# Edits to a minibinder against 6-pyruvoyl tetrahydrobiopterin synthase

Target, 6-pyruvoyl tetrahydrobiopterin synthase: MSLPIVYITRKESFSACHRLHSKTLSDAENQEIFGKCNHINGHGHNYTVEVVLKGPVDPVTGMVMNLVVLKQHMKECIMDVMDHKNIDLDVPYFKDKVSTAENIAIFIWKQLEEKLSKGLLYEIKLHETDKNIVSYKGE

Starting binder: GSEEEELEEAFERELERLEDEHFEIMDEAFEKGKVDRKKVRELLDRLRALYEAVKAAGISEELEKHVYGAIKFVKKSFKV

Structure prediction before any mutation:
């Protein structure tokens, strides 16, 4: 008999500022595409990140994963890295990538994937605003 | 217990509100071409008051660090 598969989610919030700017585009192209989000001093969001794990329930512990351990992974991979930071200036991954919500979600996936058992990470859902939500499933 | 959890949640809501205000001040500064230094000072005063309240309550070192981090972030954003 196979073990039941359950999805668990942990949410965290972090505060960061960024500038949407592509080094491969002209200043005029950047301004046209990104508008006010291209302004040199940047702008900020209070992000909410949802980390979704999918896996079997351990019959001894009753857990997919220990949520205290997941909290620590999220602290190391997300909070310590991006909270109260300028994403473009303070996070090396973003020196040559546009800091869109899509790319931030991908970055978070990559960071957590190194900490978690293979196949456990199911989805990163990143809320840039109440209305702008990005989902990445490692595809 | 329960009372500490409610107090921590109240502190977290206030921190979130002040972090929103931080970014509103940044947006206004961009649109108007200058920083409203009075609003920045008032924001910092409110954050420092929150920091002292969280510290005095003694219920969460993690939250205390987050509020302190928010103060540093505001100061960095506005070079104060």
């Amino acid at each position: 008999m196979s073990l039941p598969i359950v999805y668990i989610t942990r949410k965290e919030s972090f505060s960061a500022c960024h500038r949407l700017h592509s080094k491969t585009l002209s200043d005029a192209e950047n301004q046209e595409i990104f508008g006010k989000c291209n302004h040199i001093n940047g702008h900020g969001h209070n992000y909410t990140v949802e980390v979704v794990l999918k896996g079997p329930v351990d019959p001894v512990t009753g857990m997919v994963m220990n949520l205290v351990v997941l909290k620590q992974h999220m602290k190391e991979c997300i909070m310590d890295v991006m909270d109260h930071k300028n994403i473009d200036l303070d996070v090396p991954y973003f020196k040559d990538k546009v800091s869109t919500a899509e790319n931030i979600a991908i970055f978070i996936w990559k960071q957590l994937e190194e900490k978690l058992s293979k196949g456990l990470l199911y989805e990163i859902k990143l809320h840039e605003t109440d209305k702008n939500i990005v989902s990445y499933k490692g595809e | 217990g329960s009372e500490e959890e409610e107090l921590e949640e109240a502190f977290e809501r206030e921190l979130e509100r002040l972090e929103d205000e931080h970014f509103e001040i940044m947006d206004e500064a961009f649109e108007k071409g200058k920083v409203d230094r009075k609003k920045v000072r008032e924001l910092l005063d409110r954050l420092r008051a929150l920091y002292e309240a969280v510290k005095a309550a003694g219920i969460s070192e993690e939250l205390e660090k987050h509020v302190y981090g928010a103060i540093k972030f505001v100061k960095k954003s506005f070079k104060v």

All structures and binding outcomes described here were computed, and none was measured.

Mutant 1. With Ala70 changed to Gly, the starting binder was predicted to be far outperformed. Both residues, in helix 3, hydrogen-bonded through the backbone to target His84. The new contacts arose in helix 1, where Glu16, Glu19 and Phe30 settled against target Asn46, Ser15 and Lys36, respectively. Removing the methyl group may have let the whole binder sit closer. This mutant became the baseline.

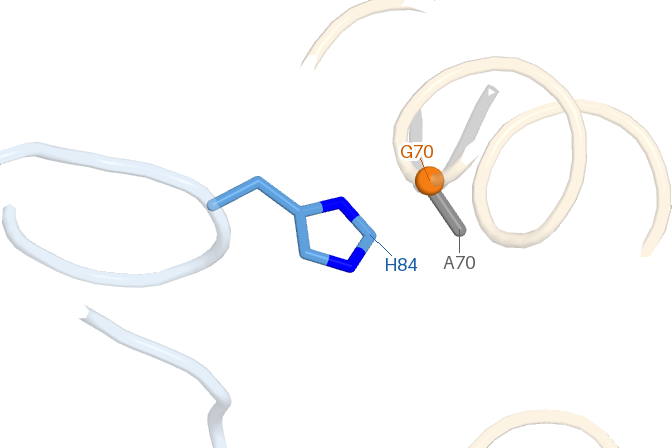
Ala70 to Gly beside target His84, with the old side chain in gray, the new in orange and target residues in blue. In every panel, a dashed line is a polar contact in that particular model; a bond that most other predictions lack is treated as absent in the text.

Mutant 2. Once the edit Lys76 to Glu was in the sequence, predicted affinity was essentially unchanged. The lysine, in helix 3, had formed a salt bridge with target Asp90, whereas the glutamate found no lasting partner. Reversing the charge cost little, suggesting that this ion pair contributed little. The baseline stood.

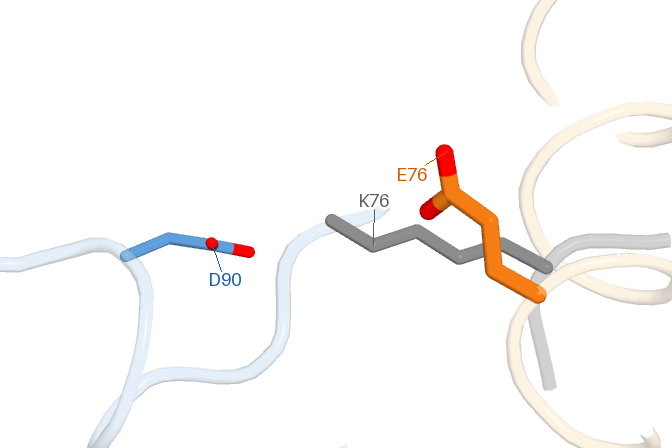
Lys76 to Glu, with target Asp90.

Mutant 3. The binder carrying Gly69 to Lys roughly matched the baseline in modelled binding. The glycine's backbone hydrogen bond to target His84 gave way to packing by the lysine, and neighbouring Gly70 lost its bond to the same histidine. The new packing may have offset those losses. The edit was not kept.

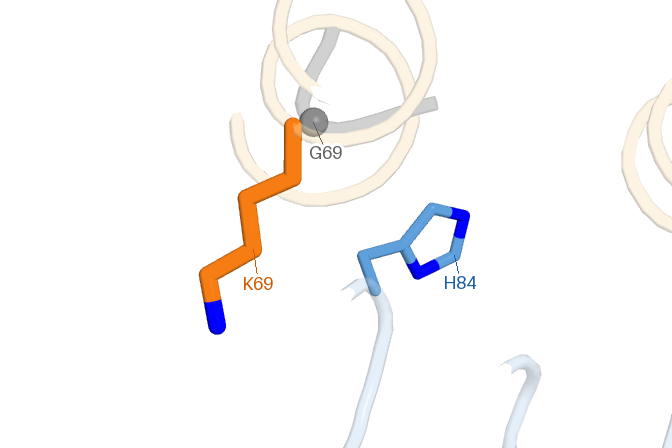
Gly69 to Lys, with target His84.

Mutant 4. Phe23 to Gln, compared with the baseline, was predicted to reduce affinity greatly. The phenylalanine, in helix 1, had lain against target strand residues Gly44 and His45; with glutamine, the binder could not be placed reliably. A glycine leaves the backbone exposed as a flat surface, which an aromatic ring probably covered better than a flexible amide could. Phe23 stayed.

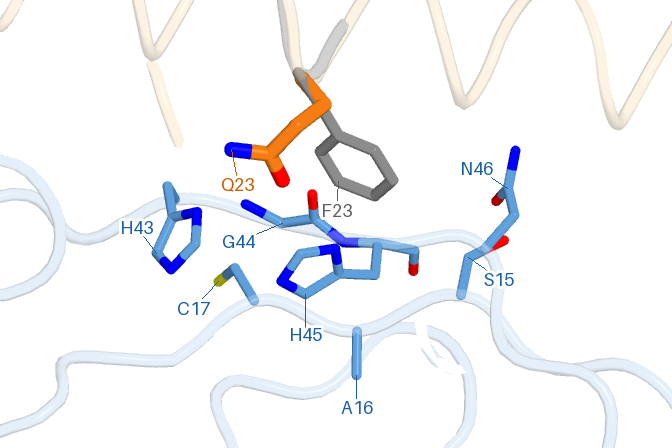
Phe23 to Gln, laid onto the earlier pose, with target Ser15 to Cys17 and His43 to Asn46.

Mutant 5. With Glu16 changed to Ile, the baseline was about equalled as a predicted binder. Isoleucine kept both the packing and the backbone hydrogen bond to target Asn46, although binder Gly69 lost its bond to target His84. Neither interaction at position 16 seemed to need a carboxylate. The baseline was retained.

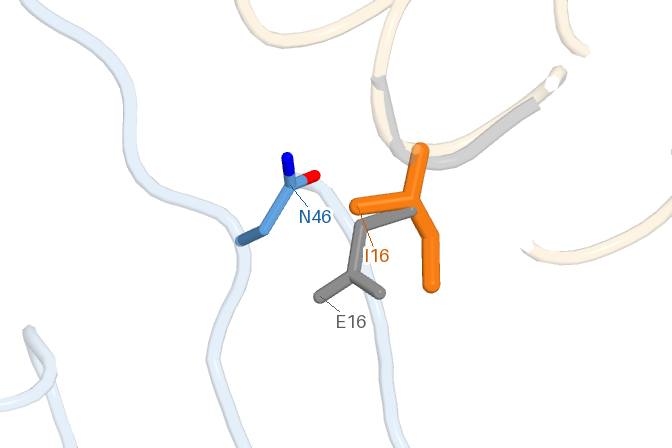
Glu16 to Ile, with target Asn46.

Mutant 6. Once Glu19 to Arg and Phe30 to Ile were both in place, computed affinity was far lower. Glu19 had packed against target Ser15 and hydrogen-bonded to His84, while Phe30 had rested on the target's Lys36 and His39. The mutant had no dependable docking position, and the charge reversal could not be separated from the loss of the ring. Both edits were dropped.

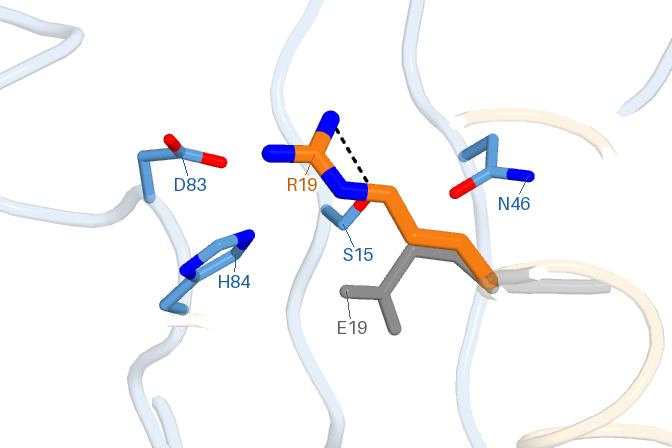
Glu19 to Arg, with target Ser15, Asn46, Asp83 and His84.

Mutant 7. The binder bearing Phe23 to His and Gly70 to Leu fell far short of the baseline in predicted binding. The edits altered both the ring over target Gly44 and His45 and the glycine bonded to target His84, and no convincing complex emerged. Added polarity at the first site or added bulk at the second could have been responsible. Neither was kept.

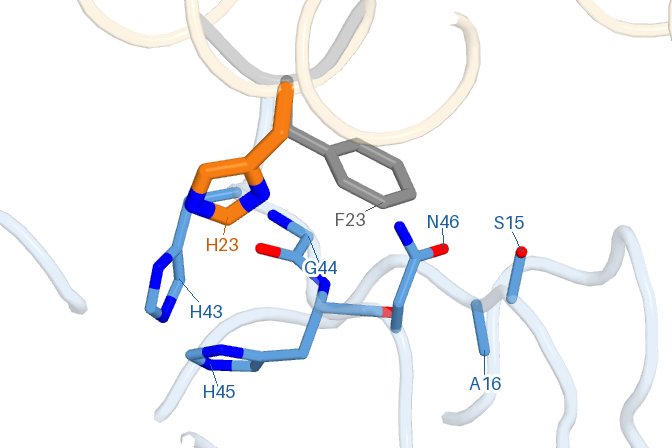
Phe23 to His, laid onto the earlier pose, with target Ser15, Ala16 and His43 to Asn46.

Mutant 8. Phe23 to His alone was predicted to weaken binding sharply relative to the baseline. The binder's placement was again uncertain, so this edit sufficed to account for the previous result, leaving the effect of Leu70 unknown. Histidine is flat and aromatic but smaller and more polar, which suggested that target Gly44 and His45 favored a nonpolar ring. The baseline stood.

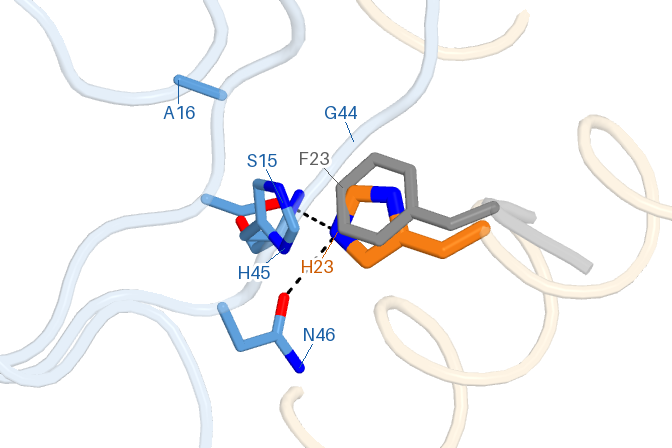
Phe23 to His, with target Ser15, Ala16, Gly44, His45 and Asn46.

Mutant 9. With Phe30 changed to Thr, the baseline was outperformed by a wide predicted margin. Threonine gave up the packing on target Lys36, kept that on His39 and added a hydrogen bond to Asn41. A small side chain with a hydroxyl group apparently suited this polar target loop better than a large ring did. This mutant became the baseline.

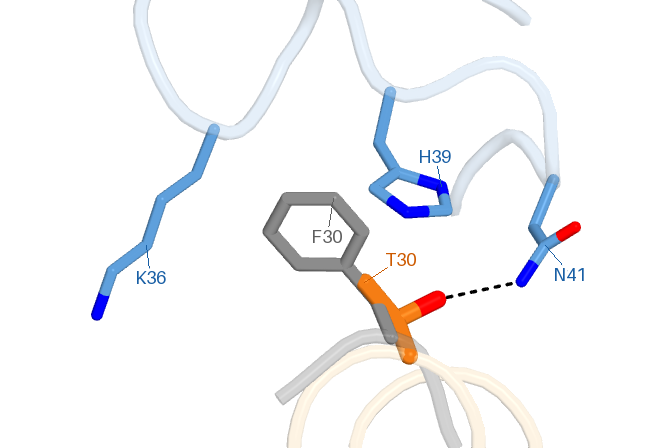
Phe30 to Thr, with target Lys36, His39 and Asn41.

Mutant 10. Once Glu16 to Gln was introduced, modelled affinity stayed about level. The backbone hydrogen bond to target Asn46 persisted, while packing on that residue was replaced by a hydrogen bond to target Ser13. The exchange brought no evident gain, and the edit was not carried forward.

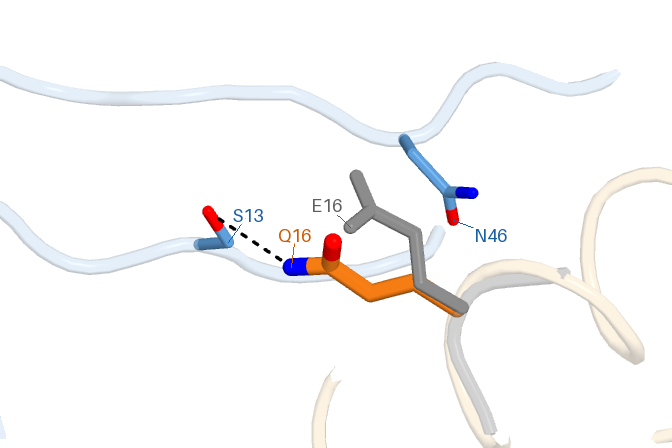
Glu16 to Gln, with target Ser13 and Asn46.

Mutant 11. The binder carrying Phe23 to Gln, now alongside Thr30, lagged far behind the baseline in predicted binding. In this baseline the ring touched target Ser15 as well as Gly44 and His45, and without it the binding mode was again unresolved. The gain at position 30 had evidently not made the ring dispensable, and Phe23 remained.

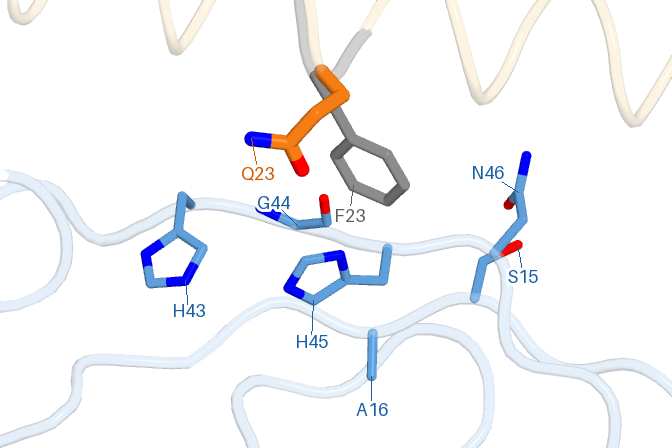
Phe23 to Gln, laid onto the earlier pose, with target Ser15, Ala16 and His43 to Asn46.

Mutant 12. Glu16 to Lys with Glu19 to Leu was predicted to preserve roughly the baseline's affinity. Lys16 kept the backbone bond and packing at target Asn46. Leu19 only grazed target Ser15, Asn46 and His84, lacking the glutamate's hydrogen bond to the histidine, and binder Thr30 lost its bond to target Asn41. The contacts did not explain why these losses were tolerated. The baseline stood.

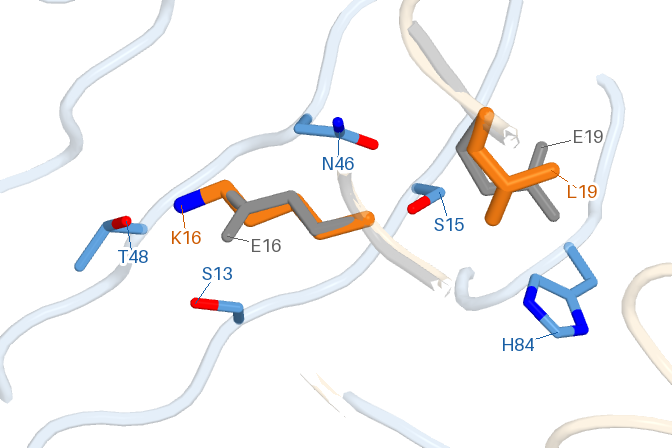
Glu16 to Lys and Glu19 to Leu, with target Ser13, Ser15, Asn46, Thr48 and His84.

Mutant 13. With Gly69 changed to Leu, the baseline remained the better predicted binder. Leucine packed against target His84, which the glycine only brushed in this baseline, but hydrogen bonds from binder His66 to target Asp83 and from Gly70 to His84 disappeared. A branched side chain may have been harder to accommodate than the earlier, flexible lysine, although the baselines differed. The edit was discarded.

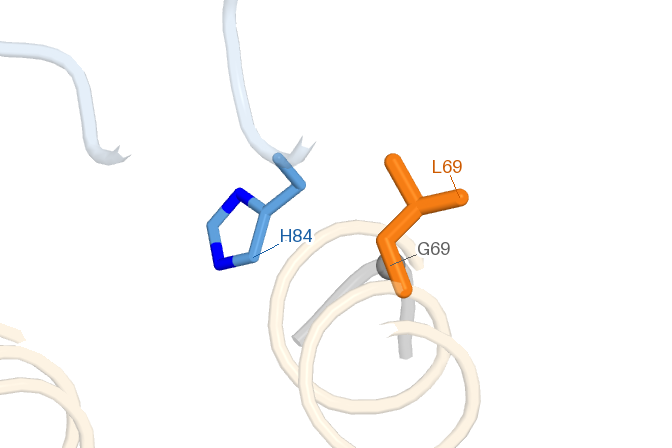
Gly69 to Leu, with target His84.

Mutant 14. Once Gly70 to Thr was in the sequence, predicted affinity was much lower. Threonine still hydrogen-bonded to target His84, but helix 1 rearranged its contacts. Glu16 left target Asn46 and Glu19 stopped packing on target Ser15, while Phe23 reached Asn46 and Glu31 formed a salt bridge with target Lys36. These contacts resembled those of the Ala70 starting binder, suggesting that a side chain here prevented a close fit. Gly70 stayed.

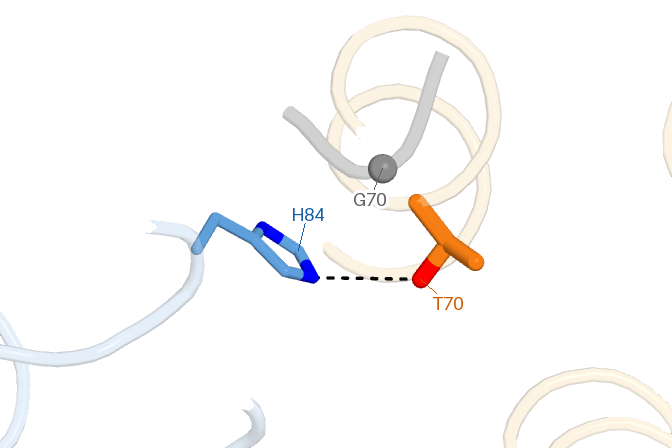
Gly70 to Thr, with target His84.

Mutant 15. The binder with Glu19 to His and Phe23 to Thr greatly underperformed the baseline in computed binding. No reliable arrangement replaced the glutamate's contacts with target Ser15 and His84 or the ring's with Ser15, Gly44 and His45. Earlier mutants made loss of the ring the likelier cause, although neither edit was tested alone. Both were dropped.

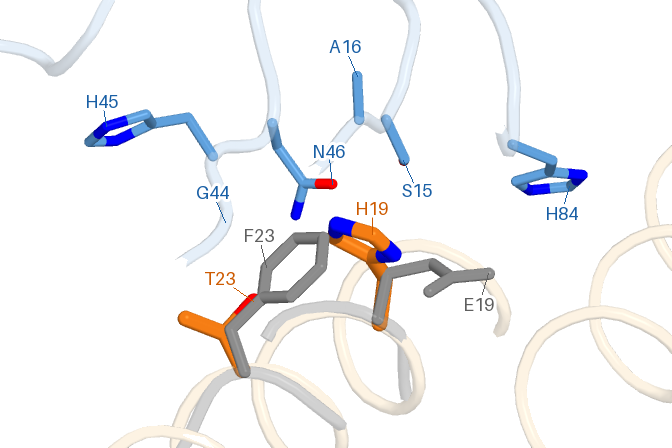
Glu19 to His and Phe23 to Thr, laid onto the earlier pose, with target Ser15, Ala16, Gly44 to Asn46 and His84.

Mutant 16. Glu16 to Met with Lys76 to Arg, compared with the baseline, was predicted to enhance affinity. Methionine retained the backbone bond and packing at target Asn46, arginine retained the salt bridge to target Asp90, and binder Thr30 lost its bond to target Asn41. The contacts offered no clear reason for the gain, and neither edit could be credited alone. Both were kept.

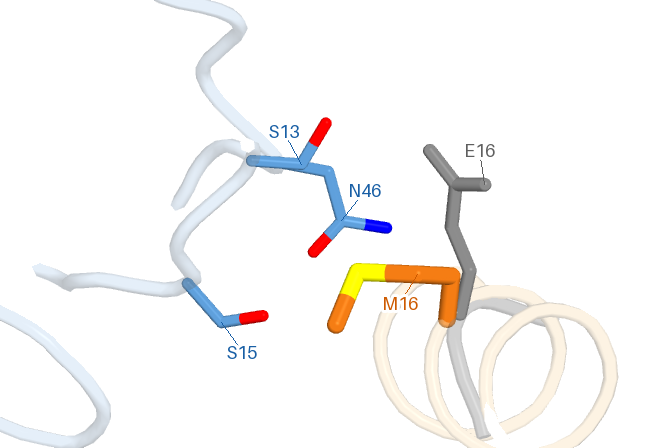
Glu16 to Met, with target Ser13, Ser15 and Asn46.

Mutant 16 was the best design overall, combining Glu16 to Met, Phe30 to Thr, Ala70 to Gly and Lys76 to Arg. It was predicted to bind far better than the starting binder, with a confidently modelled interface.

Final binder: GSEEEELEEAFERELMRLEDEHFEIMDEATEKGKVDRKKVRELLDRLRALYEAVKAAGISEELEKHVYGGIKFVKRSFKV

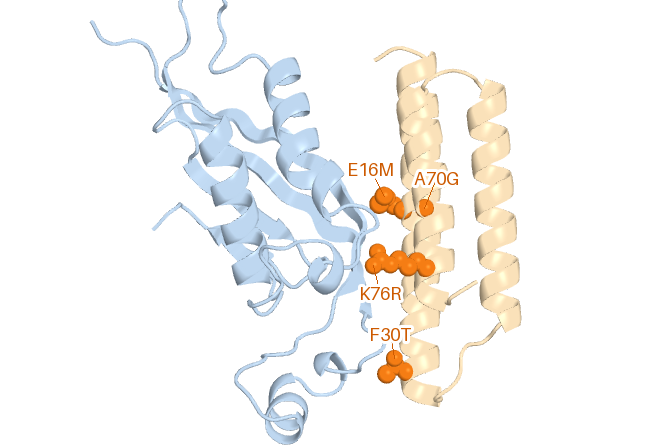
The final complex, with the target pale blue, the binder pale orange and side chains that differ from the start as orange spheres.

The predictions favored a nonpolar aromatic ring at binder position 23, covering target Ser15, Gly44 and His45, and glycine at position 70, with its backbone bonded to target His84. At position 30 they preferred threonine to phenylalanine against target His39, although its bond to Asn41 appeared dispensable. Binder Phe73 packed on target Ser15 to Cys17, His84 and Lys85, while Asp20, Met26 and His66 met target Asn46, His43 and Asp83, respectively; none of these was varied.

Position 16, bonded through its backbone to target Asn46, accepted varied side chains, and position 76 tolerated charge reversal, with methionine and arginine the favored pair. Glu19 bonded to target His84 but was replaceable by leucine alongside Lys16. The predictions argued against polar replacements for Phe23, against even a small side chain at position 70, and against leucine at position 69.